Nanobody variants against an HPt domain-containing protein

The target was an HPt domain-containing protein: MTVEQVYKNMDSDYASVKDRLQNDALIEKFLIKFLADESYANIFKNLEAQNLEEAFRAAHTLKGVCQNLGLDRLYKSSYDVTEALRNGKNDVTSEMMEKLESDYDITVSSIRELQ

The starting nanobody, numbered sequentially along its chain, was: QVQLQESGGGLVQAGGSLRLSCAASGRSISTFALGWYRQAPGKEREFVATILWDLETFYADSVKGRFTISRDNAKNTVYLQMNSLKPEDTAVYYCAALLLFDITPEDPEDGPPNYWGQGTQVTVSS

A model of the two together, with the target as the first chain:
């Protein structure tokens, strides 16, 4: 599985990422490093603990990582969760969290095809 | 919020060595991926080397075995040791810093935070 095909499987723009990073081996390494990112899991941990400020920080981190790596599918769902948690509110719905989980699963499954 | 200043460029004969430095200010670079890119006249900018926050390194094929990237987080500085220089290494060398992980709400939200230096000229004469 090529890096380009992995981005296609995630409905994500490989050309934009390639123009910025200019190295497929580097992009692959960043993608594999994403598998160790804890921000996704921290959203759930902090929502369960009713720590809304830290849940927001985790969602914002995930969104930023997705933006930096061009993970466009997961970026969109993490953006929505981030805005639902901004400024101490909790407007997160089960539908939003299900979409985030689905997008995360698609993203990590696609990245694992590089291993 | 991050400013990068390259130094160490100059004129050197083929086979010689140079060490480039890039000093960062405004913020610690310990969580950044750091890199060197270069641009020769009339050519597109090309990747040279990257060092990650965990010290893993990546090199363009054209420089492997000759160039070494390193970082000193205590001095907020990244280095490029360039050995066995060739005329085709002649270019403006740019330091770059990219925050890919460990992003906080205080970080800019307008796309990836890419910081670039102004460049330092390296000229390799035969």
């Amino acid at each position: 599985m090529t890096v380009e095909q992995v981005y296609k499987n995630m409905d994500s723009d490989y050309a934009s990422v390639k123009d910025r990073l200019q190295n497929d081996a580097l992009i692959e390494k960043f993608l594999i490093k994403f598998l160790a990112d804890e921000s996704y899991a921290n959203i759930f941990k902090n929502l369960e603990a009713q720590n809304l400020e830290e849940a927001f920080r985790a969602a914002h981190t995930l969104k930023g990582v997705c933006q930096n790596l061009g993970l466009d599918r997961l970026y969109k769902s993490s953006y929505d969760v981030t805005e639902a948690l901004r400024n101490g509110k909790n407007d997160v719905t089960s539908e939003m969290m299900e979409k985030l989980e689905s997008d995360y699963d698609i993203t990590v499954s696609s990245i694992r095809e590089l291993q | 919020q991050v400013q990068l200043q390259e130094s160490g460029g100059g004129l050197v004969q083929a086979g010689g060595s140079l060490r480039l430095s890039c000093a960062a200010s405004g913020r610690s670079i310990s969580t950044f991926a750091l890199g060197w890119y270069r641009q020769a006249p009339g050519k597109e900018r090309e990747f040279v080397a990257t060092i990650l926050w965990d010290l893993e390194t990546f090199y363009a094929d054209s420089v492997k075995g000759r160039f070494t990237i390193s970082r000193d987080n205590a001095k907020n500085t990244v280095y490029l040791q360039m050995n066995s220089l060739k005329p085709e290494d002649t270019a403006v060398y740019y330091c770059a810093a990219l925050l890919l992980f460990d992003i906080t709400p205080e970080d800019p939200e307008d796309g990836p935070p890419n910081y670039w230096g102004q460049g330092t000229q390296v000229t390799v004469s035969s």

Every structure and every effect on binding described here was predicted by computation, not measured.

1. L52Y/D110E enlarged two binder residues: L52 in CDR2, which rested against target F30, and D110 in CDR3, which grazed target Q67. According to the structural model, the pair sharply decreased binding, and the starting design remained the incumbent. The mutant could not be placed reliably on the target. Tyrosine may have crowded F30, but either mutation could have been responsible.

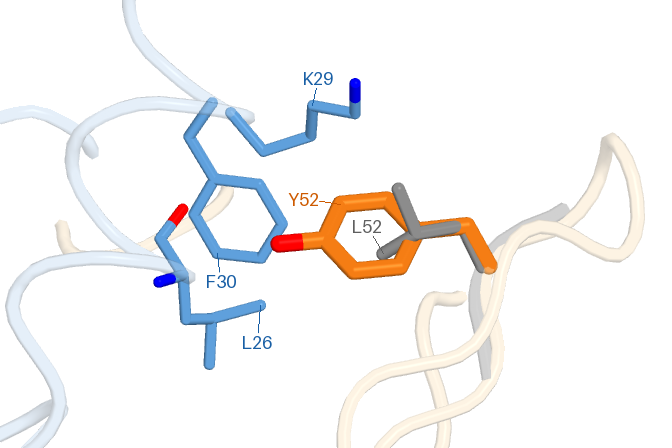
L52Y laid onto the earlier pose near target L26, K29 and F30, with the old side chain gray, the new one orange and target residues blue. In every panel, a dashed line is a polar contact in that particular model; the description keeps to bonds found in a majority of the models.

2. P105T/G111S changed two CDR3 residues. P105 had sat against target F56, R57 and H60, while G111 had brushed target Q67. This mutant was predicted to bind less favorably than the incumbent and was dropped. Its position on the target was uncertain. Proline restricts a backbone and glycine frees it, so either replacement might have reshaped the loop.

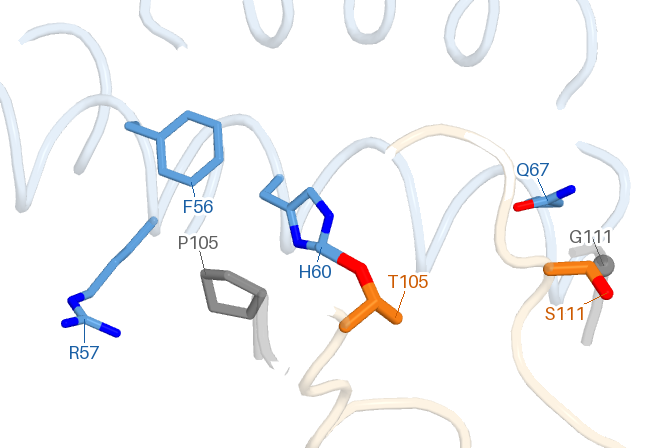
P105T/G111S with target F56, R57, H60 and Q67.

3. I103Y put an aromatic ring in CDR3, where isoleucine had touched target T61, G64 and V65 and made a backbone hydrogen bond to T61. Predicted binding stayed about level, so the incumbent stood. Tyrosine touched only T61 but kept the hydrogen bond, which may have mattered more than the side chain's exact shape.

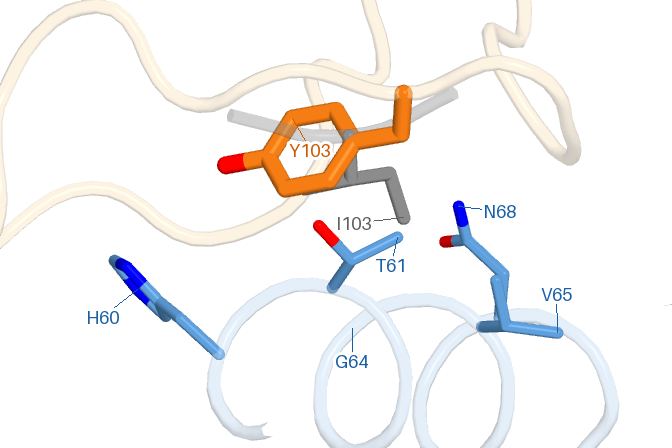
I103Y with target H60, T61, G64, V65 and N68.

4. L100V/E109D shortened two CDR3 side chains. L100 had nestled against target F30, N68 and L69. E109 had hydrogen-bonded to target H60 and formed salt bridges with K63 and R86, close to the target's like-charged E83. With both mutations modelled, the binder appeared to outbind the incumbent and took its place. V100 kept F30 and L69 and made a backbone hydrogen bond to N68. D109 kept H60 and K63, lost R86 and added a backbone hydrogen bond to target Q67, while binder D54 paired with target K29. A neater fit at 100 or less repulsion from E83 could explain the gain.

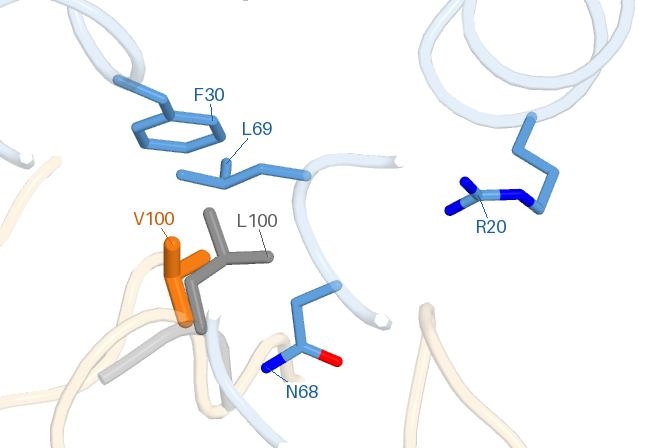
L100V with target R20, F30, N68 and L69.

5. I103L moved the branch point of the side chain that now lay against target T61 and G64. It left predicted affinity essentially unchanged and was not adopted. Leucine touched only G64, and binder P105 and D109 also lost some of their partners. The contacts did not explain why this cost so little.

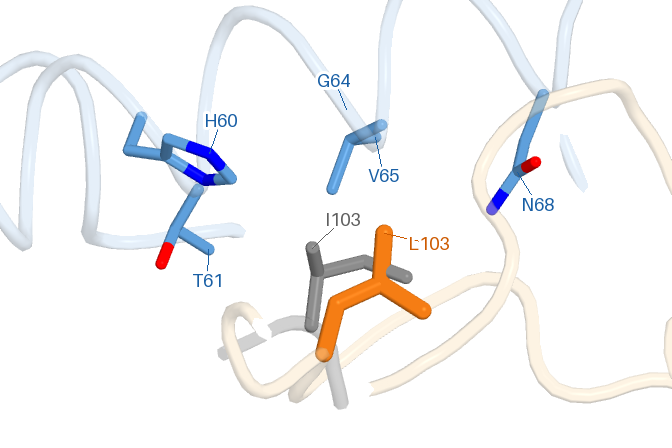
I103L beside target H60, T61, G64, V65 and N68.

6. F101Q/P105W replaced two CDR3 rings. F101 had lain among target F30, K33, F34, V65 and L69, and P105 against target F56, R57 and H60. The structural model indicated decreased binding, and the incumbent stayed. Q101 found no stable partner, W105 touched only R57, and neighboring contacts rearranged. Polar glutamine was probably a poor match for that largely hydrophobic patch, although the bulky tryptophan may have contributed.

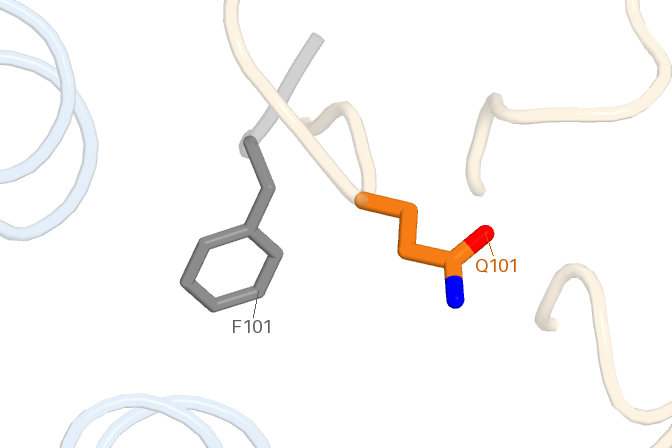
F101Q with the old binder laid onto the new pose and no target residue near enough to draw.

7. G111K/N114L altered two CDR3 residues at the edge of the interface: G111 had skimmed target Q67 and N68, and N114 had just reached N68. In the modelled complex, the mutant was expected to bind about as favorably as the incumbent, which was retained. K111 only grazed Q67, and L114 had no lasting contact. A new salt bridge from binder D54 to target K33 may have offset packing lost by binder V100 and F101.

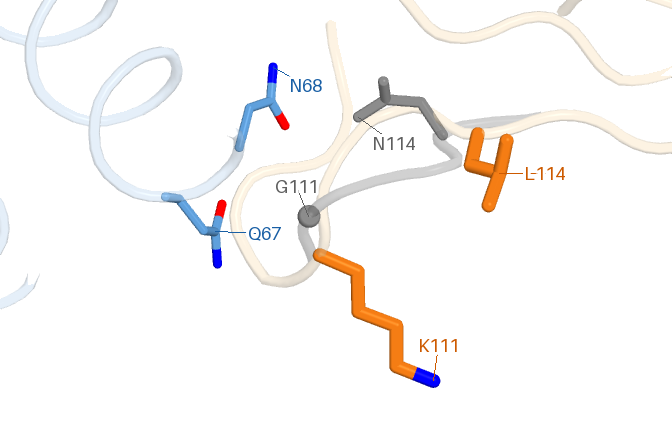
G111K/N114L with target Q67 and N68.

8. A33V/L98D changed a CDR1 residue and a CDR3 residue that both leaned on target F30. Predicted binding dropped steeply, and the pair was discarded. No dependable arrangement of the complex emerged. Burying aspartate's charge beside a phenyl ring is usually costly, and valine may not have fitted where alanine did, so either explanation was plausible.

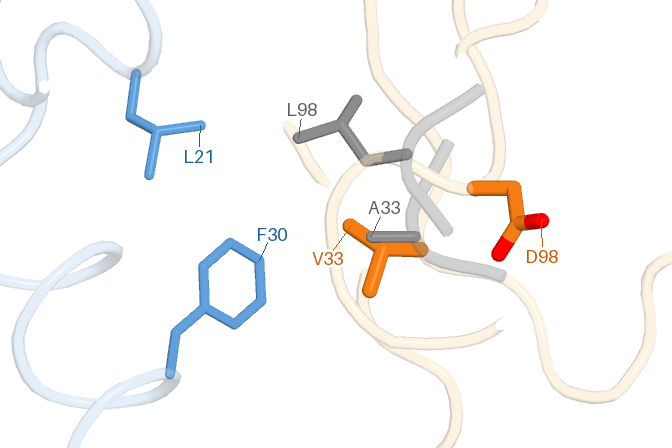
A33V/L98D with target L21 and F30.

9. I103L/N114S replaced the isoleucine on target T61 and G64 and the asparagine that brushed target N68. With both in place, the modelled binder appeared to underperform the incumbent and was set aside. L103 kept the backbone hydrogen bond to T61 and touched target G64 and V65, while S114 made no consistent contact. Since I103L alone had been neutral, serine or the combination was the likelier cause.

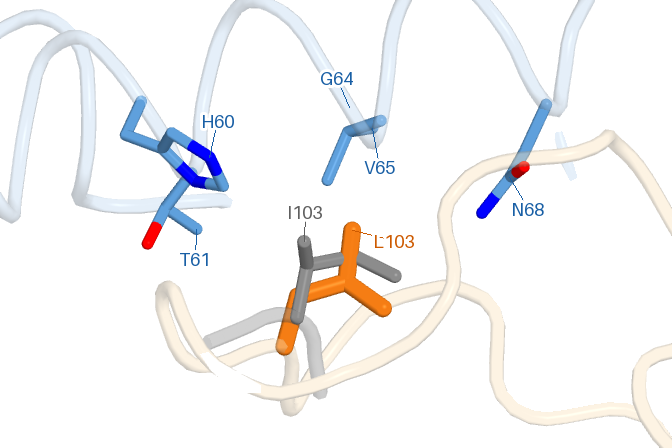
I103L among target H60, T61, G64, V65 and N68.

10. I103L/D109L combined the same swap beside target T61 and G64 with removal of the aspartate that engaged target H60, K63 and Q67. This lowered predicted affinity, leaving the incumbent in place. L103 touched target G64 and V65, and L109 kept only the backbone hydrogen bond to Q67. Leucine cannot reproduce a carboxylate's bonds to histidine and lysine, which probably accounted for the loss.

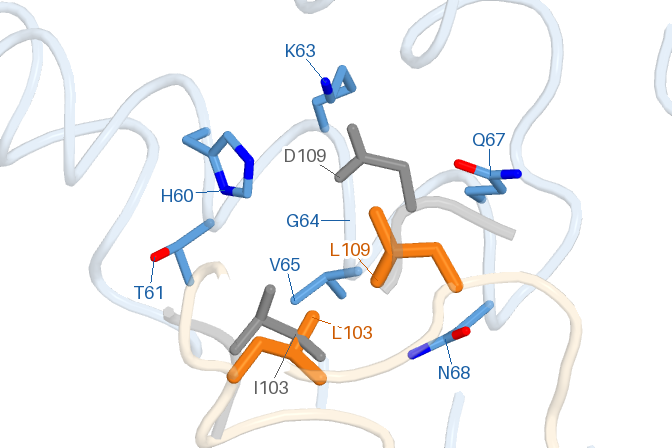
I103L/D109L with target residues including H60, T61, K63 and Q67.

11. T104S/G111K changed two lightly engaged CDR3 residues, T104 near target H60 and G111 near target Q67 and N68. According to the model, the mutations decreased binding, and neither was kept. S104 gained a backbone hydrogen bond to H60, while K111 had no steady partner. Binder D109 now sat near target E83, so charge repulsion may have outweighed the new bond.

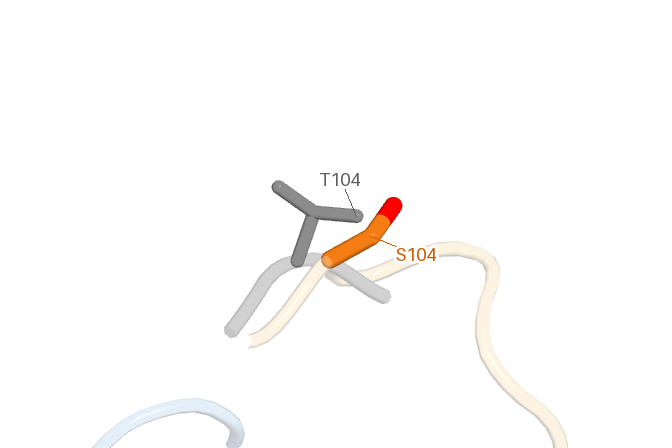
T104S, with no target residue close enough to be shown.

12. F58H put a smaller, more polar ring in CDR2, where phenylalanine had covered target A25, L26 and K29. The mutant's computed binding was less favorable than the incumbent's, and it went no further. Histidine reached only A25. The larger hydrophobic ring likely suited L26 and the hydrocarbon stem of K29 better.

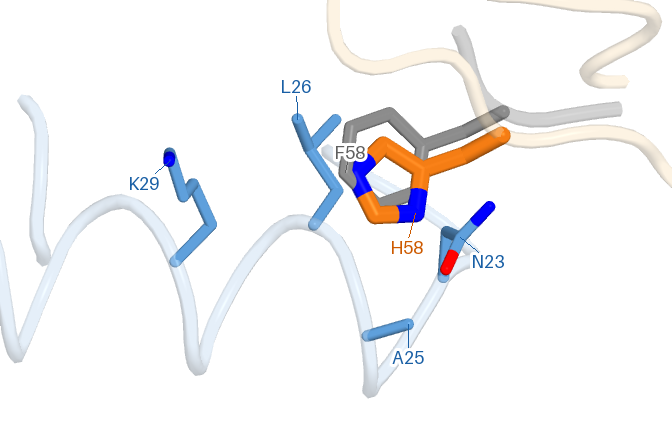
F58H with target N23, A25, L26 and K29.

13. L98F/P113N changed opposite ends of CDR3. L98 had touched target F30, whereas P113 had no regular contact. Computed binding rose, and this mutant became the incumbent. F98 settled against target L21, and N113 lay against target N68, forming both backbone and side-chain hydrogen bonds. The binder's framework Y37 also bonded to the backbone of L21 and touched target Q22. Both the aromatic packing and the new polar bonds may have helped, but their effects were not separated.

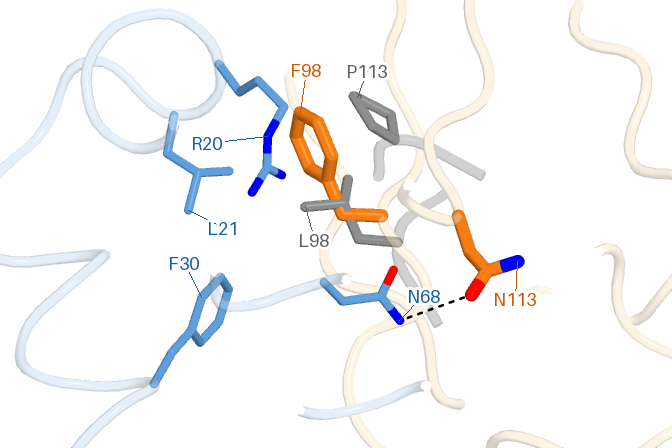
L98F/P113N with target R20, L21, F30 and N68.

14. V100W placed the largest side chain where valine had met target F30 and L69. With tryptophan modelled, the binder appeared to fall far short of the incumbent, so valine stayed. W100 additionally reached target R20, L21 and N68, but binder N113 lost a hydrogen bond to N68 and binder I103 lost its packing against target T61. The ring probably won its contacts by displacing other parts of the loop.

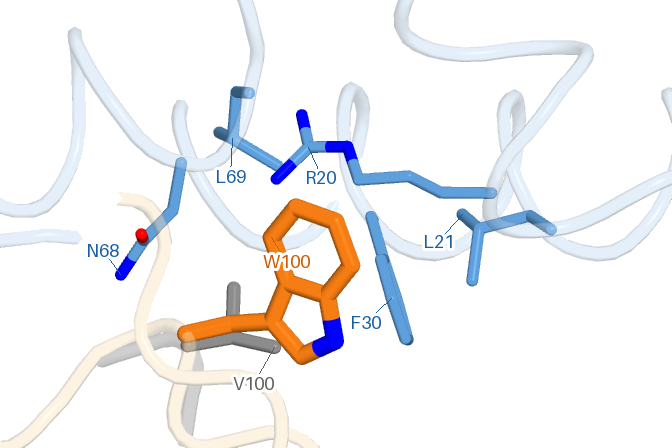
V100W with target R20, L21, F30, N68 and L69.

15. E56R/V100I reversed a CDR2 charge that had paired with target K29 and enlarged the valine on target F30 and L69. Together they greatly lowered predicted affinity and were rejected. R56 had no stable contact, I100 added packing against target N68, and binder R45 and F47 let go of target Q22. Trading a salt bridge for a positive charge near lysine was a likely cause, though extra bulk at 100 could have contributed.

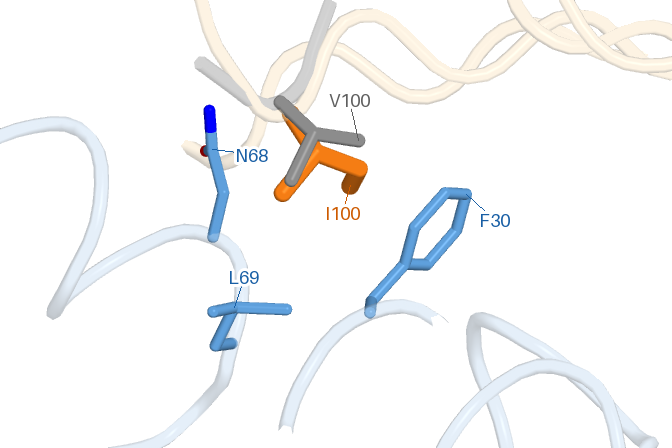
V100I with target F30, N68 and L69.

16. L99P/F101V altered L99, which made a backbone hydrogen bond to target N68, and F101, which sat among target F30, K33, F34, V65 and L69. The model predicted a large decrease in binding, and the incumbent held. P99 preserved the bond, but V101 only skimmed target K33, D37 and V65. Valine was probably too small to fill the patch, and proline may also have strained the loop.

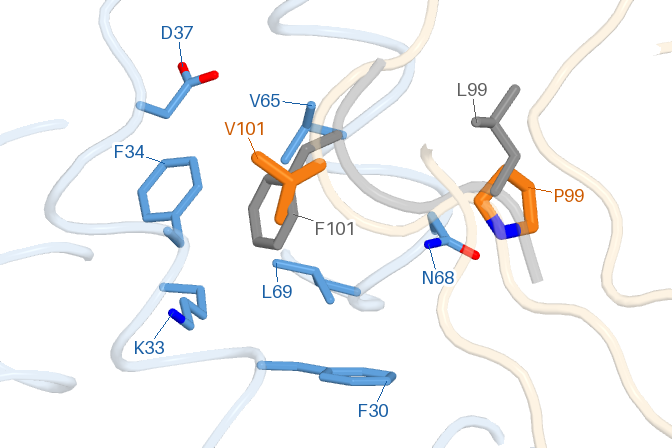
L99P/F101V with target residues including K33, F34, V65 and N68.

17. N114L replaced an asparagine that, in this incumbent, lightly touched target R20. The mutant was predicted to bind more favorably and became the incumbent. L114 rested against R20, presumably along its hydrocarbon stem, and binder E106 gained a salt bridge with target R57. The same mutation had brought no gain alongside G111K, so its benefit may have depended on L98F/P113N or been masked by the lysine.

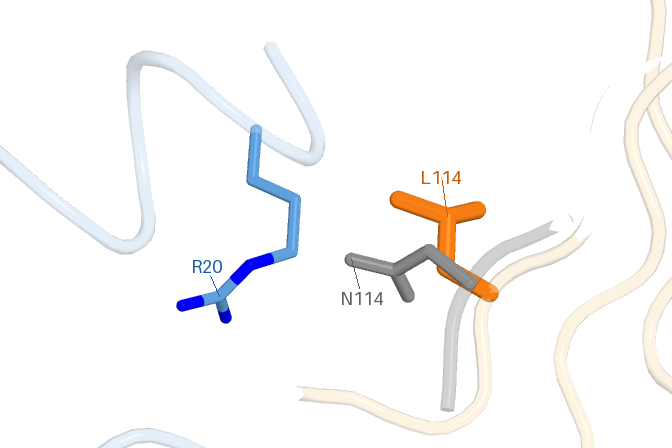
N114L with target R20.

The best design overall carried L98F/L100V/E109D/P113N/N114L and was predicted to bind far better than the start, with a confidently modelled interface: QVQLQESGGGLVQAGGSLRLSCAASGRSISTFALGWYRQAPGKEREFVATILWDLETFYADSVKGRFTISRDNAKNTVYLQMNSLKPEDTAVYYCAAFLVFDITPEDPDDGPNLYWGQGTQVTVSS

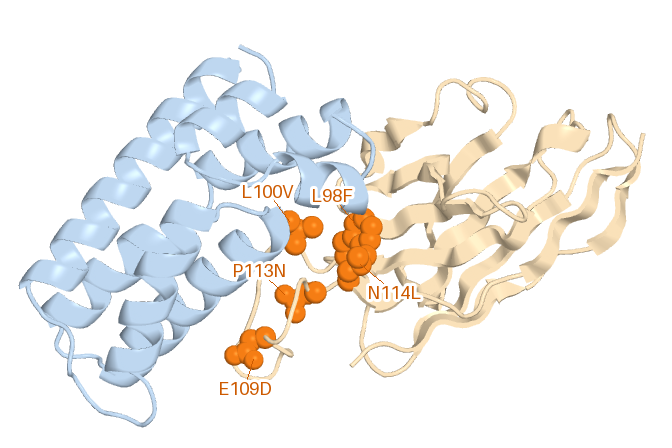
The final complex, with the target pale blue, the binder pale orange and side chains that differ from the start as orange spheres.

The predictions favored a binder that covered the target's hydrophobic surface around F30, F34, V65 and L69, using an aromatic F101 and a compact V100, with A33 and L52 also against F30. Binder F58 supplied a nonpolar ring for target L26 and K29, while binder F98 and L114 extended the packing to target L21 and R20. Around this core, the preferred design paired its acidic E56, E106 and D109 with target K29, R57 and K63, respectively. It also held target N68 through the amide of N113 and backbone hydrogen bonds from positions 99 and 100, and kept P105 against target F56, R57 and H60. Binder position 103 was more forgiving, accepting leucine or tyrosine.

Single mutations argued against tryptophan at binder position 100 and histidine at 58. Paired mutations suggested, less directly, avoiding a small or polar residue at 101, a negative charge at 98, a positive charge at 56, a nonpolar residue at 109, added bulk at 33 or 52, and replacement of P105. Extra contacts at one position were not enough: the predictions favored side chains that fitted while leaving the main contacts around them intact.